Mutational analysis of a minibinder designed against GemA

A histidine, set on a helix among alanine, isoleucine, lysine and glutamine side chains, marked the site addressed on the GemA protein from Oceanospirillales. A 65-residue minibinder was modelled with two of its helices against this surface. All structures, and all verdicts on whether a mutation strengthened, weakened or maintained binding, came from computation rather than measurement.

Target sequence: MTDTNKLKAQIHIAKQQLGMDDETYRAVLKSATGKTSSAQMGVVDLHKALQAFKDKGFKSRPPRKKTDQKKPAGPYGLLQKIKDQWRVMGEQKILRDSSDAALRSYVSRQTNGRFEAPEFLDNRNMIMVLESLKQWQLRELRERKWEDV

Starting binder sequence: SLARLARYESGYRDAAESFETPRNFEEYIRYLKEGLRRQGYSEREIEEIARRLRALFREAMRRRQ

Co-folded model of the target and the binder:
């Protein structure tokens, strides 16, 4: 059914955007519908689940900025961007330690201990961490080898 | 990276198993791809996600036979 297929796609996109692991995702589904899998849901349950994700910050159609600036990637893309940014900064010698353990420590410090690893960040904090890394990189590169001149 | 993909793959396995026909599954994939584009995923990321979901769907269809 077309409506069901579209709603399931939106729910799975919501899981991706919000950076939820399976446990959290199923807890939200159970809280909203009493069911732990979208496979068991009819149209009414799927709407309830989608609304629950919207209440947690899911934007099914992010409102703009396609042309002005790069949209934040979904959680899969943002996590990869954080890891790529960390690796590049290590190659640039901005980081003395570019290990995964060092990245976990950075994420913990930037989030005041709320998240122990980048994989657990919600979307808001993934964006914040990525921007913090980019500003750090920009500052260091300007001190070394600027100038555009 | 493989561990992270495995985590997401587990979540998508339940979705892949909820479709009874290839036609319904491919319709879901079309909506998924469009939604991921709106979220800012690259075409490369989208195709990788779709490839893994299709593999899970084929596995689910085999088990029903």
């Amino acid at each position: 059914m077309t409506d069901t297929n579209k709603l399931k796609a939106q729910i799975h996109i919501a899981k991706q955007q919000l950076g939820m692991d399976d446990e959290t995702y199923r807890a939200v589904l159970k809280s909203a519908t009493g069911k732990t899998s979208s496979a068991q849901m009819g149209v009414v349950d799927l709407h309830k689940a989608l609304q629950a994700f919207k209440d947690k910050g899911f934007k099914s159609r992010p409102p703009r900025k396609k042309t002005d600036q790069k949209k934040p990637a979904g959680p899969y893309g943002l996590l990869q961007k954080i890891k790529d940014q960390w690796r590049v900064m290590g190659e640039q010698k901005i980081l003395r330690d570019s290990s995964d353990a060092a990245l976990r420590s950075y994420v913990s410090r930037q989030t005041n201990g709320r998240f122990e690893a980048p994989e657990f960040l919600d979307n808001r904090n993934m964006i914040m961490v990525l921007e913090s890394l980019k500003q750090w990189q920009l500052r260091e590169l300007r001190e070394r080898k600027w100038e555009d001149v | 990276s493989l561990a992270r993909l495995a985590r997401y793959e587990s979540g998508y396995r339940d979705a892949a198993e909820s479709f009874e026909t290839p036609r319904n599954f491919e319709e879901y994939i079309r909506y998924l791809k469009e939604g991921l584009r709106r979220q800012g995923y690259s075409e490369r990321e989208i195709e990788e996600i779709a490839r893994r979901l299709r593999a899970l769907f084929r596995e689910a269809m085999r088990r029903r036979q």

Each mutant was made from, and compared with, the best design so far, called the parent. Mutations were carried forward only where a mutant is said to have become the parent.

E27Y replaced a glutamate in binder helix 2 that hydrogen-bonded to target T2 and N5. Predicted affinity fell sharply, and the mutant could not be placed reliably on the target. The bulky ring probably could not reproduce the bonds accepted by the carboxylate.

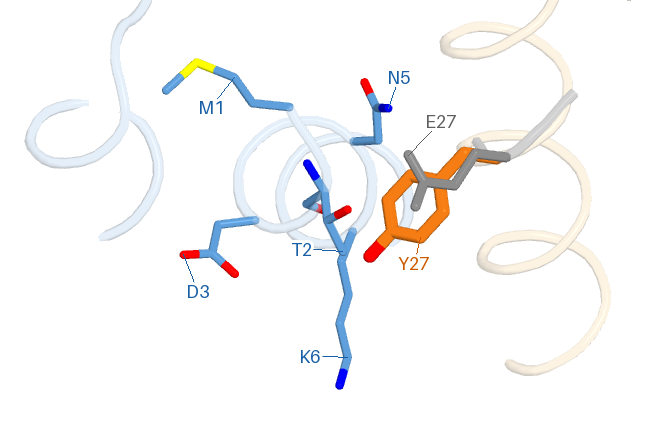
E27Y overlaid on the parent pose near target T2, N5 and K6, with the old side chain gray, the new one orange and target residues blue. Here and below, any dashes link polar atoms that lie close in one sampled model; the text follows the consensus of the predictions, so the two can differ.

N24F/Q39S changed two helix 2 residues. Binder N24 grazed target M1 and N5, while Q39 lay against target I13 and P62 and hydrogen-bonded to Q17 and the K59 backbone. The pair was predicted to be very harmful, and no dependable pose emerged. Serine was probably too short to stand in for glutamine, although the two mutations were not separated.

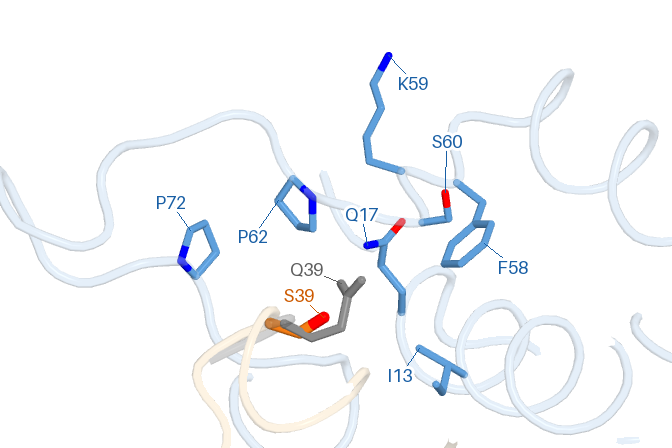
Q39S overlaid on the parent pose near target I13, Q17, K59 and P62.

D14E/R38V altered a helix 1 aspartate at the fringe of target R26, S37 and A39, and a helix 2 arginine close to target R61. Predicted affinity rose, and the mutant became the parent. In a shifted pose, binder E14 hydrogen-bonded to target S37, and V38 lightly touched target S60, R61 and P62. Binder L32 and L36 gained packing against target A9 and I13, respectively. Longer reach at position 14, relief of charge repulsion at 38, or both may have helped.

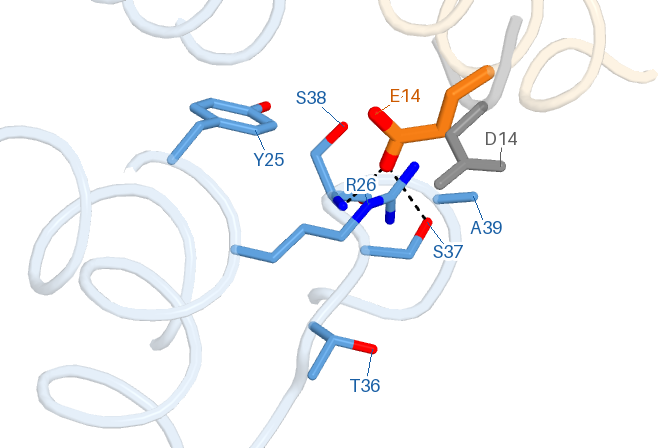
D14E beside target Y25, R26, S37 and A39.

F19N/Y28F changed a binder loop residue resting on target K8, and a helix 2 tyrosine that covered target K8, A9 and H12 and hydrogen-bonded to the histidine. This mutant was expected to be a weaker binder. Its N19 only brushed target N5, while F28 met target N5, K8 and A9 but no longer H12. Either the lost loop ring or the missing hydroxyl could have been responsible.

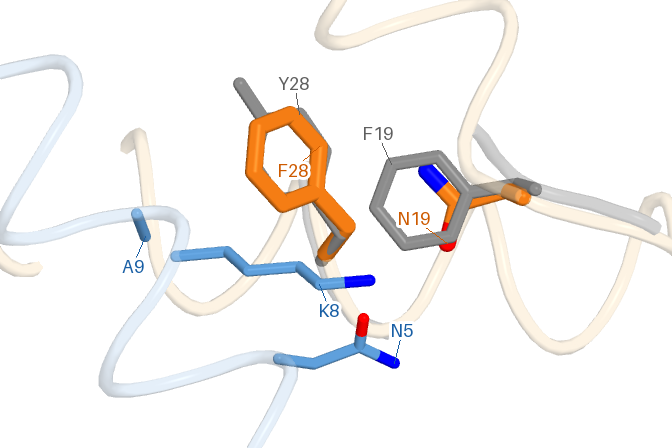
F19N/Y28F near target N5, K8 and A9, with the parent overlaid on the mutant pose.

R4L/E14L replaced two helix 1 residues, an arginine without a consistent partner and the glutamate bonded to target S37. Predicted affinity was about unchanged, so the parent was kept. Binder L4 skimmed target Q16, and L14 settled against target Y25 and R26, suggesting that nonpolar packing could offset the lost hydrogen bond.

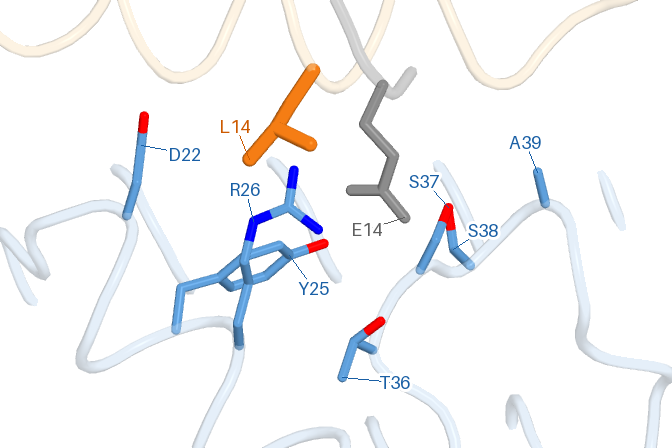
E14L beside target Y25, R26 and S37.

Y31D removed a helix 2 ring that lay across target T2, N5 and K6. The result was a large fall in predicted affinity, with no credible bound arrangement. A short carboxylate presumably could not replace that broad packing surface, even with a lysine nearby.

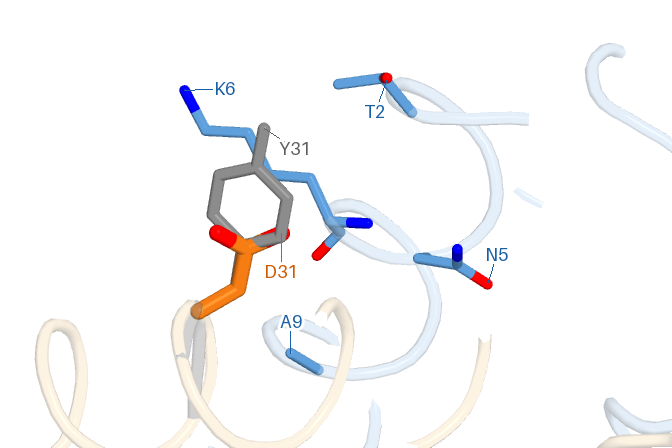
Y31D overlaid on the parent pose near target T2, N5, K6 and A9.

Y28E put glutamate in place of the binder tyrosine spanning target K8, A9 and H12. The mutation was predicted to be severely harmful and left the pose unresolved. Like phenylalanine before it, glutamate lacked the combination of ring and hydroxyl that seemed to suit this patch.

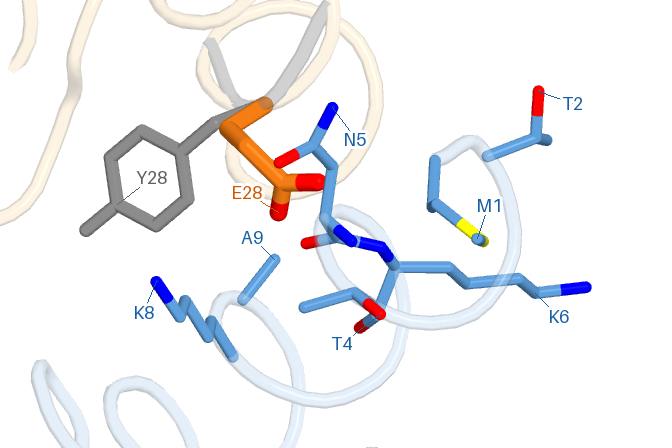
Y28E overlaid on the parent pose near target N5, K8 and A9.

L32Y enlarged a helix 2 leucine seated against target A9 and I13. The mutant was expected to be a stronger binder and became the parent. Its Y32 kept both contacts, reached target H12 and hydrogen-bonded to Q16. As the pose shifted, binder Y8 bonded to the target Q16 backbone, while binder E14, A15 and F19 lost some packing. Tyrosine apparently matched a nonpolar patch with a polar rim.

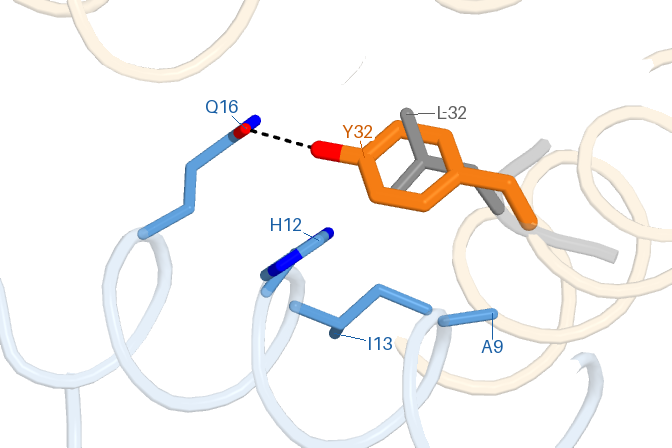
L32Y beside target A9, H12, I13 and Q16.

Q39V shortened the binder glutamine that contacted target I13, Q17 and P62 and bonded to Q17 and the K59 backbone. Predicted affinity fell steeply. Valine made only glancing contact with target I13 and Q17, and the pose moved. Like serine, it probably lacked the necessary reach.

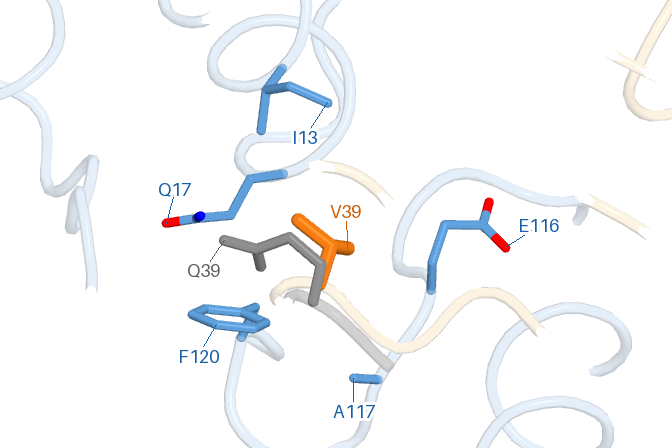
Q39V near target I13, Q17 and F120, with the parent overlaid on the mutant pose.

G35I added a side chain where binder helix 2 passed lightly over target Q10 and I13. A much weaker binder was predicted, with no trustworthy pose. Glycine may have allowed a close approach that isoleucine obstructed.

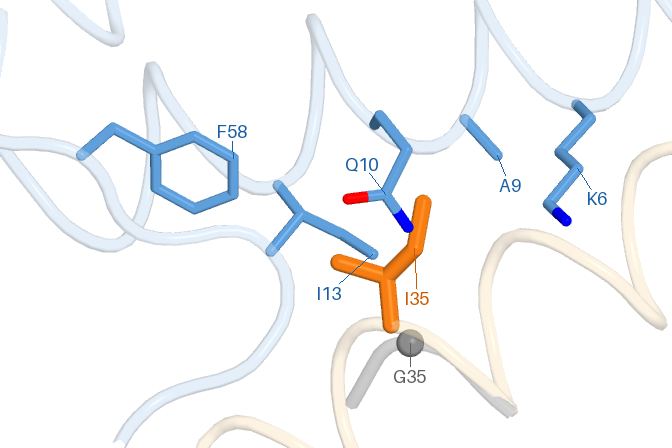
G35I overlaid on the parent pose near target A9, Q10, I13 and F58.

F19L exchanged the binder's loop phenylalanine, by then only marginally in contact with target N5 and K8. It was predicted to be strongly harmful. Leucine grazed target N5, and the binder shifted, losing the bond from its Y8 to the target Q16 backbone but gaining others to target K15 and Y25. These contacts did not explain so large a loss.

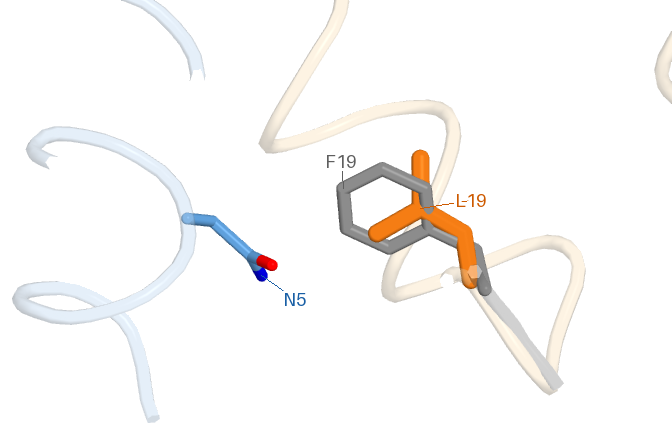
F19L near target N5, with the parent overlaid on the mutant pose.

G11I added a side chain where binder helix 1 passed lightly over target K15 and D22. Predicted affinity rose, making this mutant the parent. Isoleucine nestled among target H12, K15, Q16 and Y25, and in the adjusted pose binder E14 hydrogen-bonded to target H12 and Y25. Filling an empty space plausibly outweighed the loss of bonds from binder Y8 and Y12 to target Q16.

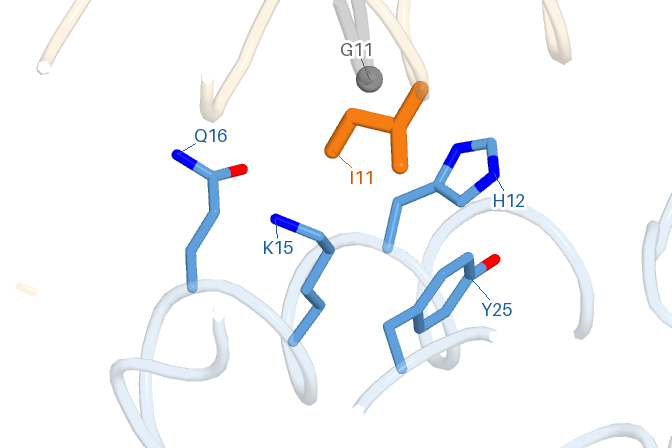
G11I beside target H12, K15, Q16 and Y25.

Q39R replaced the helix 2 glutamine, which in this parent leaned on target I13 and Q17 without its earlier hydrogen bonds. The mutant was expected to be a far weaker binder, and its placement was uncertain. Arginine may have been too long, or unsuited to the positive charge of nearby target K59. Together with serine and valine, it suggested a need for a neutral side chain of intermediate length.

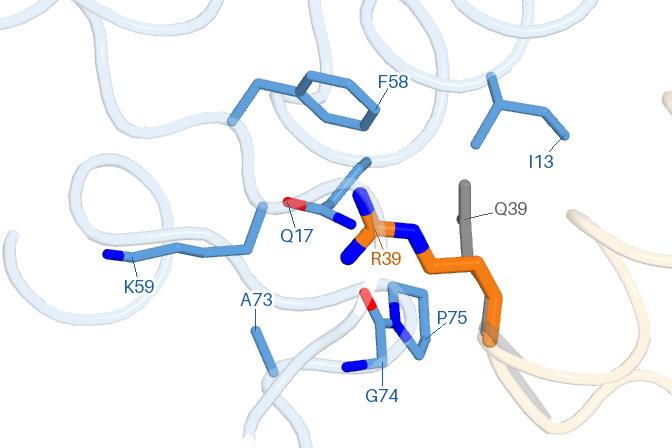
Q39R overlaid on the parent pose near target I13, Q17, F58 and K59.

V38E introduced a negative charge at the helix 2 valine, which now rested on target P62. The change was predicted to be harmless but offered no clear gain, and the parent stayed. Glutamate scarcely reached target R61 and P62 and formed no salt bridge, consistent with a permissive edge position.

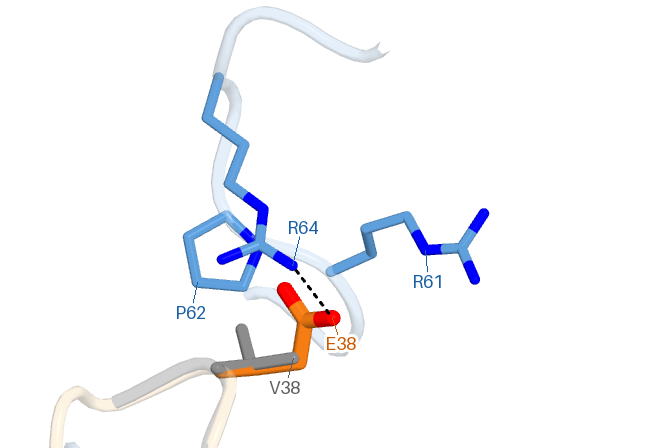
V38E near target R61, P62 and R64, with the parent overlaid on the mutant pose.

I11Y enlarged the helix 1 isoleucine lodged among target H12, K15, Q16 and Y25. Predicted affinity fell by a wide margin. Tyrosine still met target K15 and Y25 and bonded to Q16, but neither it nor binder E14 retained packing against target H12. The ring was probably too large for the space and displaced its neighbours.

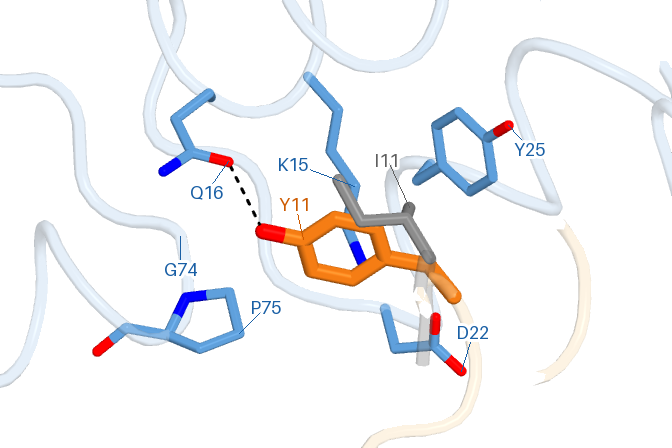
I11Y near target K15, Q16, D22 and Y25, with the parent overlaid on the mutant pose.

E17D shortened a helix 1 glutamate that had no persistent target contact. Predicted affinity held roughly steady, and the parent was retained. Although the pose shifted, aspartate merely skirted target A39, as might be expected of a conservative change outside the main interface.

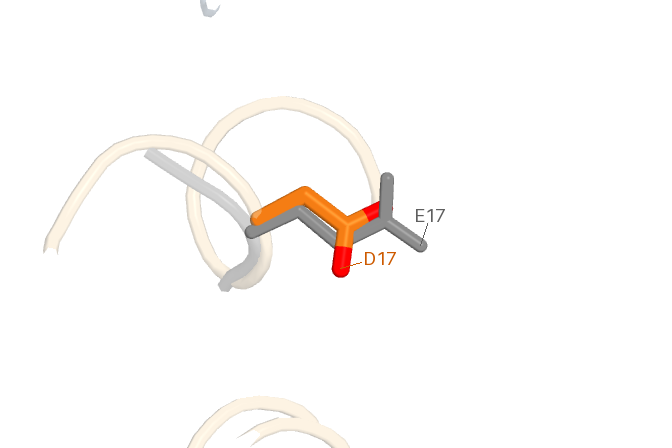
E17D, with no target residue close enough to be drawn.

The best design overall carried G11I/D14E/L32Y/R38V. It was expected to be a much stronger binder than the starting design, and its interface was modelled with confidence.

Final binder sequence: SLARLARYESIYREAAESFETPRNFEEYIRYYKEGLRVQGYSEREIEEIARRLRALFREAMRRRQ

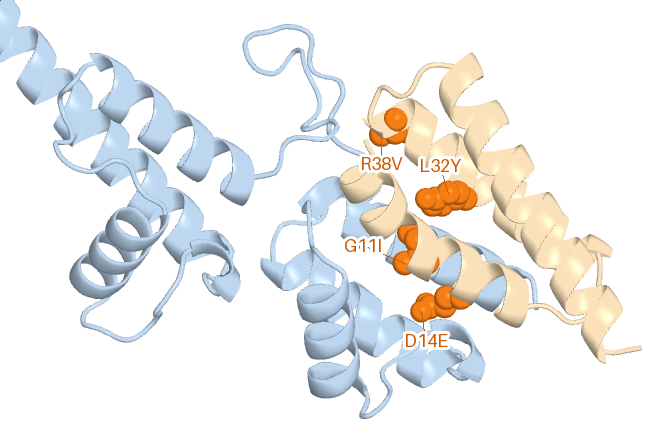
The final complex, with the target pale blue, the binder pale orange and the side chains changed by G11I/D14E/L32Y/R38V as orange spheres.

Taken together, the predictions favored a binder that surrounded target H12. On binder helix 2, this meant tyrosines at 28 and 32, packing with their rings and hydrogen-bonding to target H12 and Q16, respectively. On helix 1, it meant a medium-sized aliphatic residue at 11, where isoleucine outperformed both glycine and tyrosine. In the final model, binder E14 bonded to target H12, Y25, S37 and S38 and formed a salt bridge with R26, although leucine had been tolerated at 14 in an earlier double mutant.

Around this core, the predictions favored a binder with glutamate at 27 for target T2 and N5, an aromatic ring at 31 for target K6, phenylalanine at 19 for target N5 and K8, and glutamine at 39 for target I13 and Q17. Binder positions 4, 17 and 38 appeared more forgiving, though a positive charge facing target R61 may be undesirable. The models argued against acidic replacements for the rings at 28 and 31, bulk at G35, and shorter or positively charged side chains at 39.